# Fitting a nanobody to the helical face of YfcL

This site on YfcL, an uncharacterized *Escherichia coli* protein, poses a problem of mixed chemistry. Its helices and an adjoining loop set aromatic and aliphatic side chains among charged ones, while glycines leave stretches of backbone exposed. A binder has to cover the nonpolar surface without depriving polar groups of partners.

Target sequence: MIAEFESRILALIDGMVDHASDDELFASGYLRGHLTLAIAELESGDDHSAQAVHTTVSQSLEKAIGAGELSPRDQALVTDMWENLFQQASQQ

Starting nanobody: QLQLVESGGGLVQAGGSMRLSCAASGTGDIFWAGWHRQAPGKQRELVAKIVEDVTNYDDSVKGRFTISRDNTKNTVYLQMNSLKVEDTAVYYCAAAVLTYDYVLYWGQGTQVTVSS

Predicted complex (target, then binder):
Amino acid sequence: MIAEFESRILALIDGMVDHASDDELFASGYLRGHLTLAIAELESGDDHSAQAVHTTVSQSLEKAIGAGELSPRDQALVTDMWENLFQQASQQ
Amino acid sequence: QLQLVESGGGLVQAGGSMRLSCAASGTGDIFWAGWHRQAPGKQRELVAKIVEDVTNYDDSVKGRFTISRDNTKNTVYLQMNSLKVEDTAVYYCAAAVLTYDYVLYWGQGTQVTVSS
Repeated sequence: MIAEFESRILALIDGMVDHASDDELFASGYLRGHLTLAIAELESGDDHSAQAVHTTVSQSLEKAIGAGELSPRDQALVTDMWENLFQQASQQ
Repeated sequence: QLQLVESGGGLVQAGGSMRLSCAASGTGDIFWAGWHRQAPGKQRELVAKIVEDVTNYDDSVKGRFTISRDNTKNTVYLQMNSLKVEDTAVYYCAAAVLTYDYVLYWGQGTQVTVSS
């Protein structure tokens, strides 16, 4: 289920809080918002695949980053964090 | 839609302090807010940002600037301490509401001038 996939990613984010740098804490909160938006959008439609989650979150991040919300360093951090979380959640 | 109005800019001596305000009106709760600045002949740079309650800063202002928000007034602040001549710029507030049609809204800017 798409909700179980979301829950796995959120649990991974919560697990990093005690040891995260200030930059990582910001990046994780930023990602949480975009993930929640993407899941809500996908639940109203027919495509509940992990690939749809990856595409939707990545497009949402690209829009926000292109608007100038993150420094180049934070763009790289958010992007790397998202890919790592997605891969971990996909492995079950 | 959001409208953003900055205030609080002006002239200050080096070593001084200044607080900028960014009042938001319109619909939707602010998800991301930030302050950019642009000095003459330079590119606009993001110096401070906040998502919900988590703040983050450019290294050039860390320890001197503090971003905060007051959700009851729908207002974002930038407290600037230990100001340097190099902080002279037009400061712009930006904010976004987290929706599918994600759009970043900008204020018109407020001048901050730091004299030596």

Every structure here is computed, and every verdict on binding comes from a prediction about the interface rather than a measurement. Numbering is sequential along each chain and follows no antibody scheme.

At the start, the nanobody's Phe31 and Trp32, in CDR1, lie against target Tyr30. CDR2 gathers around target Phe26, and CDR3 reaches from target Leu37 to Glu69. Each design makes one change to the template, meaning the best design so far.

## Valine in place of Tyr102

Valine in place of Tyr102, in CDR3, is predicted to be neutral, and the template stays. The tyrosine rests on target His34, Ala64 and Glu69 and hydrogen-bonds to that glutamate, whereas valine meets target Lys63 and Ala64. Gains elsewhere, including a salt bridge from binder Asp101 to target Lys63, may offset the losses.

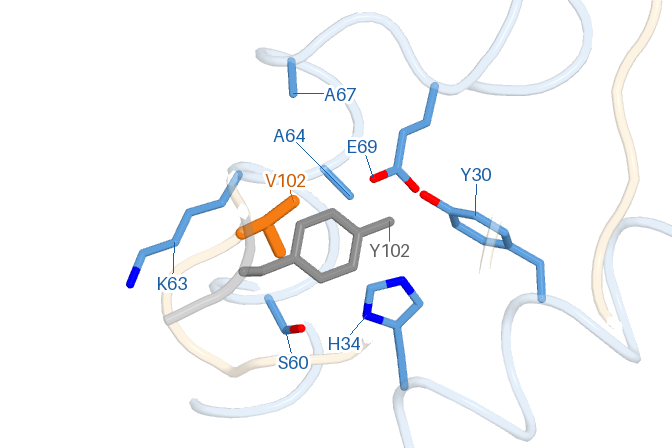
Valine (orange) in place of Tyr102 (gray), with target residues including His34, Lys63, Ala64 and Glu69 in blue. Throughout, dashed lines are the polar contacts of just the one model drawn; some don't hold up in repeat predictions, and the text doesn't count them.

## Asparagine in place of Lys49

With asparagine in place of Lys49, in CDR2, predicted affinity is about the same, so lysine remains. The change gives up a salt bridge to target Asp74 and contact with target Leu70. New hydrogen bonds may compensate: one from Asn49 to the backbone of target Glu69, another from binder Asn56 to target Asp74.

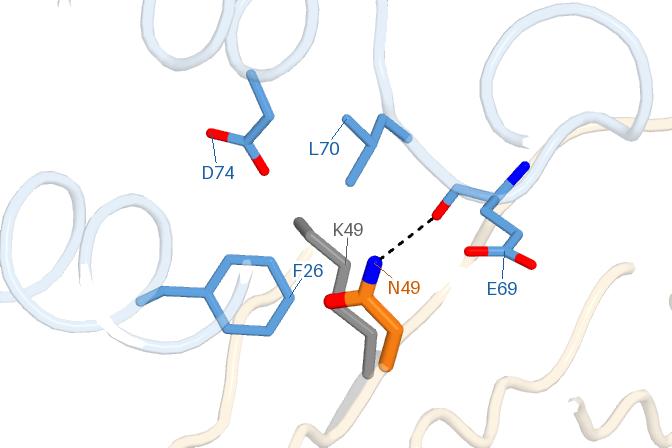
Asparagine in place of Lys49, with target Phe26, Glu69, Leu70 and Asp74.

## Proline in place of Tyr100

Proline in place of Tyr100, in CDR3, makes the modelled interaction stronger. The ring keeps tyrosine's contact with target Glu41 and adds target Leu37, although a backbone hydrogen bond to target Lys63 is absent from this model. Proline's nonpolar carbons suit a leucine, and its restricted backbone may also steady the loop. This design becomes the template.

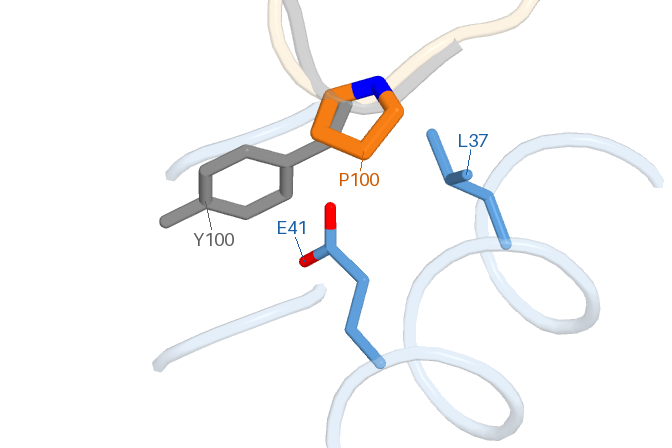
Proline in place of Tyr100, with target Leu37 and Glu41.

## Tryptophan in place of Ile50

Tryptophan in place of Ile50, in CDR2, is predicted to destabilize the complex and is dropped. Both residues only graze target Phe26, so the effect is probably indirect. The bulky ring may displace its neighbours, since binder Trp32 loses its hydrogen bond to the backbone of target Glu69 and binder Leu46 parts from target Leu70.

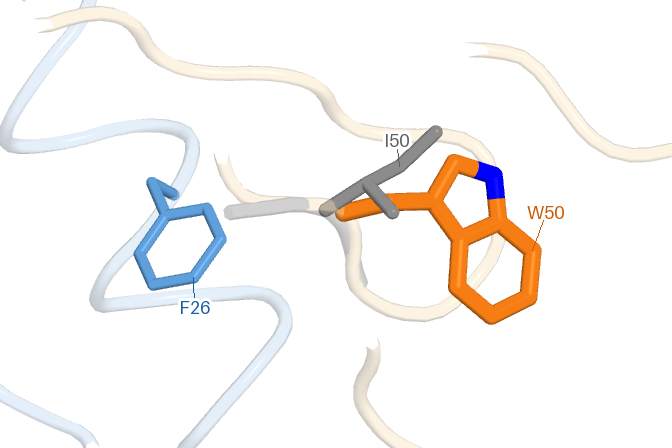
Tryptophan in place of Ile50, with target Phe26.

## Tryptophan in place of Glu52

With tryptophan in place of Glu52, also in CDR2, predicted affinity is lower, and glutamate stays. The glutamate has no consistent partner on the target, while tryptophan lies against target Gly29 and hydrogen-bonds to its backbone. These added contacts do not explain the decline.

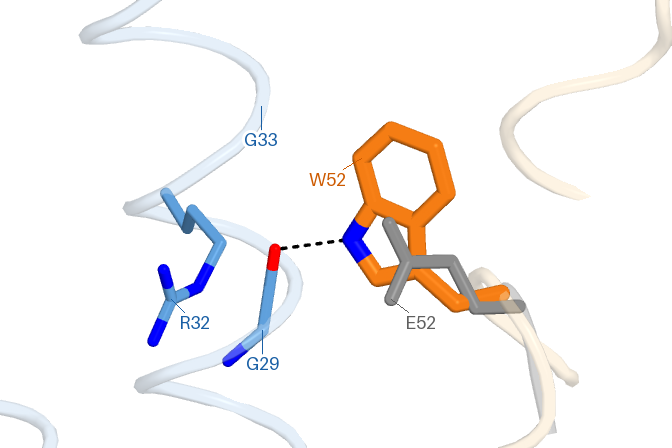
Tryptophan in place of Glu52, with target Gly29, Arg32 and Gly33.

## Threonine in place of Leu98

Threonine in place of Leu98, in CDR3, makes the modelled interaction much weaker. Leucine spans target Gly33, His34 and Leu37, but the shorter, more polar threonine reaches only the last. Binder Phe31 also loses target Tyr30, and binder Pro100 loses target Leu37, suggesting that leucine supports the packing around it. The template keeps Leu98.

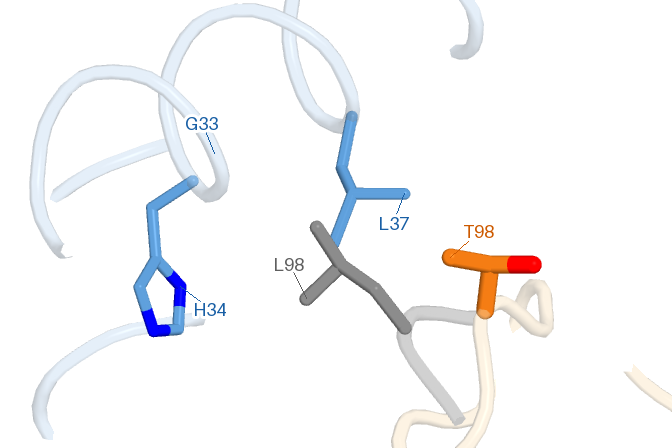
Threonine in place of Leu98, with target Gly33, His34 and Leu37.

## Alanine in place of Val51

Alanine in place of Val51, in CDR2, is predicted to be deleterious and is not carried forward. Valine touches two target rings, Phe26 and Tyr30, while alanine retains only Phe26. A lone methyl group probably covers too little of this aromatic patch.

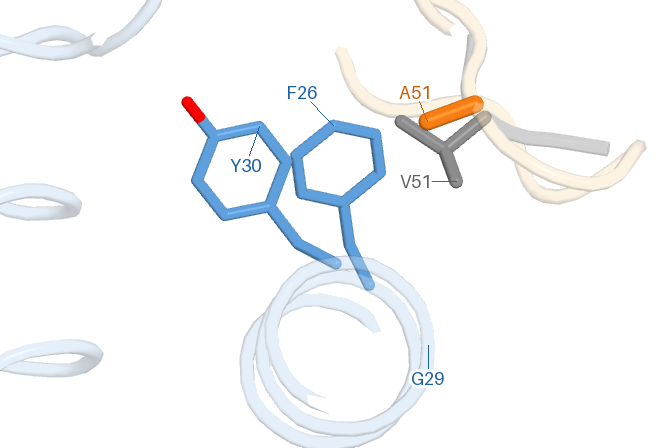
Alanine in place of Val51, with target Phe26, Gly29 and Tyr30.

## Histidine in place of Trp32

With histidine in place of Trp32, in CDR1, the modelled interaction gets weaker. Histidine still meets target Tyr30 and Glu69 and even adds Phe26, but the hydrogen bond to the Glu69 backbone disappears, as does contact between binder Leu46 and target Leu70. The larger indole may be better at burying surface while bringing its NH to the backbone. Tryptophan stays.

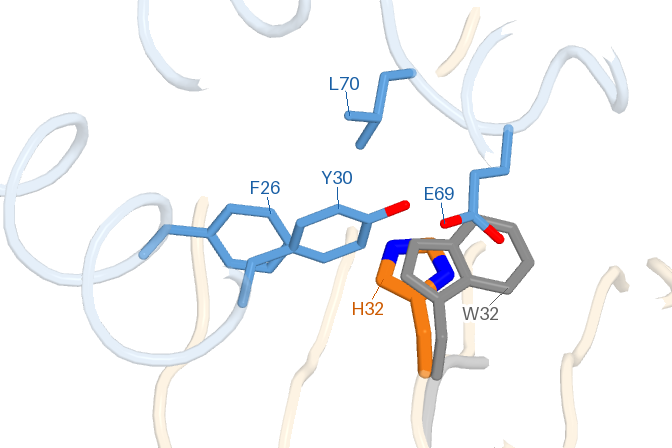
Histidine in place of Trp32, with target Phe26, Tyr30, Glu69 and Leu70.

## Isoleucine in place of Val54

Isoleucine in place of Val54, in CDR2, is predicted to stabilize the complex. Both side chains sit against target Leu25 and Phe26, so no new partner accounts for the gain. Isoleucine preserves valine's branching and adds a carbon, which may fill this nonpolar space more closely. Ile54 joins Pro100 in the template.

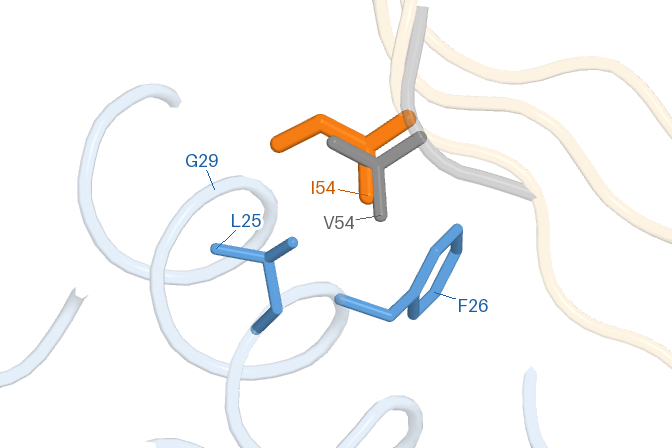
Isoleucine in place of Val54, with target Leu25, Phe26 and Gly29.

## Tyrosine in place of Phe31

Tyrosine in place of Phe31, in CDR1, lowers predicted affinity, and the template is unchanged. Phenylalanine lies across target Tyr30, Gly33 and His34. Tyrosine hydrogen-bonds to the backbone of target Tyr30 but keeps only the packing against Gly33. Accommodating the hydroxyl seems to shift the ring, costing more than the new bond returns.

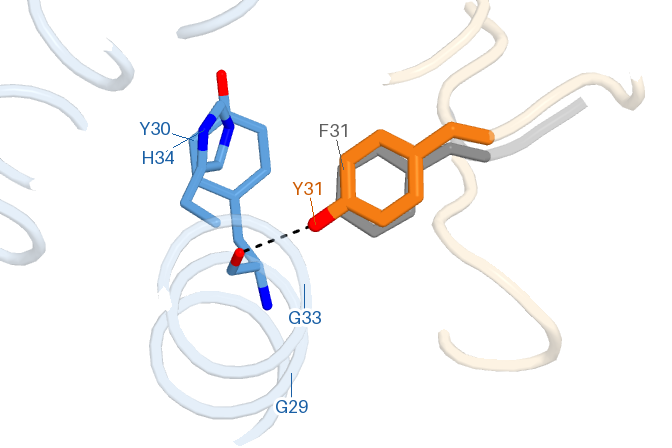
Tyrosine in place of Phe31, with target Gly29, Tyr30, Gly33 and His34.

## Glycine in place of Tyr102

Glycine in place of Tyr102 is predicted to be beneficial. Tyrosine's contacts with target His34, Ala64 and Glu69 vanish, and glycine merely brushes target Lys63 and Ala67, while binder Leu104 gains contact with target Gly68. Direct contacts hardly explain the result, but glycine's flexibility may let CDR3 settle more comfortably. The earlier neutral prediction for valine also suggests that the ring is dispensable. The template now carries Gly102 as well.

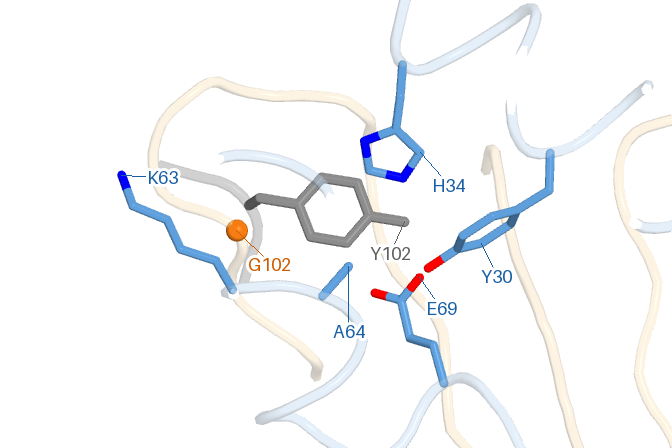
Glycine in place of Tyr102, with target His34, Lys63, Ala64 and Glu69.

## Serine in place of Asn56

Serine in place of Asn56, in CDR2, leaves the modelled interaction about as strong as before. Both residues hydrogen-bond to target Asp23 and touch target Phe26, so either small polar side chain appears to serve. A new salt bridge from binder Lys62 to target Asp23 brings no evident advantage, and asparagine is retained.

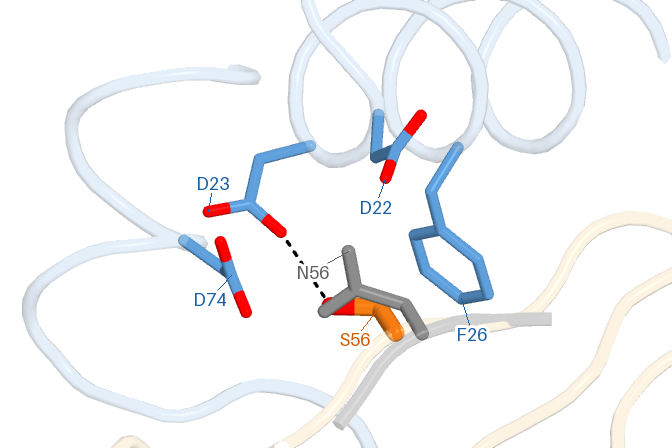
Serine in place of Asn56, with target Asp22, Asp23, Phe26 and Asp74.

## Tyrosine in place of Asn56

Tyrosine in place of Asn56 is predicted to be strongly deleterious and is set aside. The hydrogen bond to target Asp23 and the contact with target Phe26 are lost, and the ring lies against target Asp22 and Asp23. Binder Leu46 and Lys49 both lose target Leu70. Unlike serine, tyrosine probably crowds this acidic corner and screens its carboxylates from water.

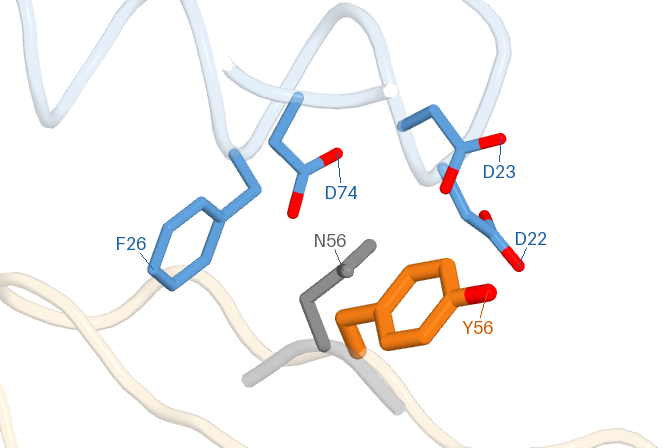
Tyrosine in place of Asn56, with target Asp22, Asp23, Phe26 and Asp74.

## Isoleucine in place of Val51

With isoleucine in place of Val51, predicted affinity is essentially unchanged. In the current template valine touches only target Phe26, and isoleucine extends to target Gly29 and Tyr30. There seems to be room for the extra carbon but little reward for it, so valine stays.

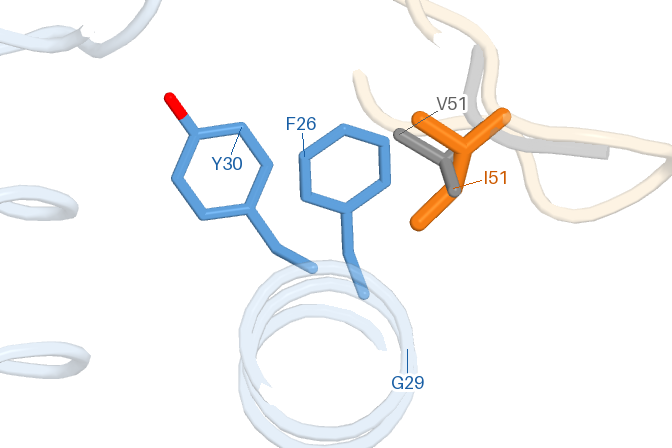
Isoleucine in place of Val51, with target Phe26, Gly29 and Tyr30.

## Tryptophan in place of Val51

Tryptophan in place of Val51 is predicted to destabilize the complex greatly. The indole keeps target Phe26 and stretches to Gly29 and Gly33, while binder Phe31 loses target Tyr30 and Gly33. The two rings apparently compete for one stretch of helix, a conflict that the smaller side chains avoid. The template stands.

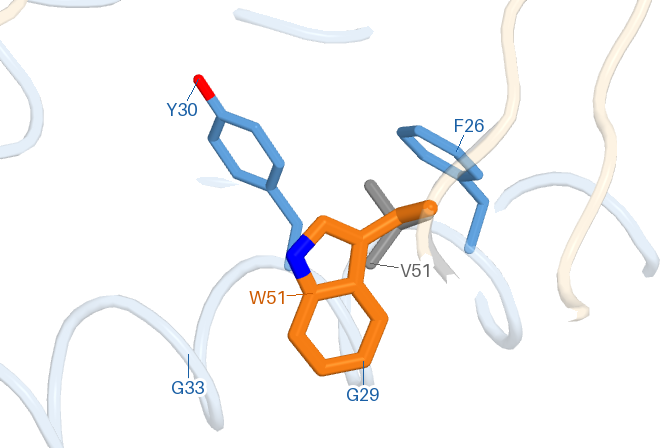
Tryptophan in place of Val51, with target Phe26, Gly29, Tyr30 and Gly33.

## Valine in place of Leu98

With valine in place of Leu98, predicted affinity is far lower, so leucine remains. Like threonine, valine keeps target Leu37 but loses Gly33 and His34. Binder Pro100 also loses target Glu41 and the backbone hydrogen bond it makes to target Lys63 in the current template. Because valine is nonpolar, the problem it shares with threonine is probably short reach or branching close to the backbone.

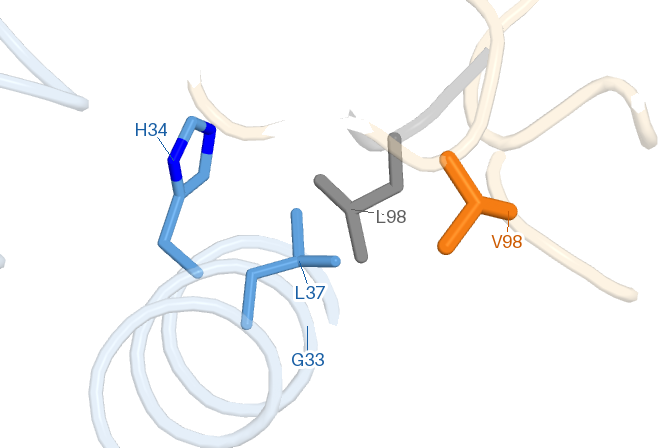
Valine in place of Leu98, with target Gly33, His34 and Leu37.

## Isoleucine, proline and glycine together

The best design in the series has isoleucine in place of Val54, proline in place of Tyr100 and glycine in place of Tyr102. Its modelled interaction is much stronger than that of the starting nanobody, and its interface is predicted with confidence.

Final sequence: QLQLVESGGGLVQAGGSMRLSCAASGTGDIFWAGWHRQAPGKQRELVAKIVEDITNYDDSVKGRFTISRDNTKNTVYLQMNSLKVEDTAVYYCAAAVLTPDGVLYWGQGTQVTVSS

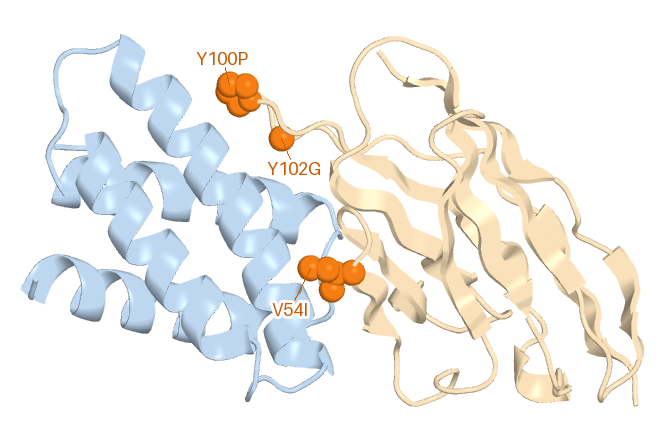
The whole final complex, with the target pale blue, the binder pale orange and the side chains that differ from the start as orange spheres.

## What YfcL wants from a binder

The predictions favor closely fitted nonpolar side chains along the target's helices. Binder Phe31 and Leu98 cover target Gly33 and His34, with leucine's reach appearing especially important. Binder Trp32 adds a broad ring against target Tyr30 and a hydrogen bond to the backbone of target Glu69. Around target Phe26, medium aliphatic residues fare best: valine or isoleucine at binder position 51, and isoleucine at 54. In CDR3, the models prefer proline at 100 and glycine at 102 to tyrosines, with binder Leu104 covering target Ala67 to Glu69.

Beside target Asp23, the predictions favor a small hydrogen-bonding residue at binder position 56, either asparagine or serine. Binder Lys49 and Asp59 form salt bridges with target Asp74 and Arg73, respectively, although asparagine does about as well at 49. Asp59 is untested, as are the framework residues His36 and Leu46, which meet the target's loop.

The changes to avoid, according to the models, are shorter side chains at binder positions 98 and 51, histidine at 32, an added hydroxyl at 31, and large aromatic rings at 50, 51, 52 or 56. Several of these make new contacts and still lower predicted affinity, so an added contact is best judged together with the packing it displaces.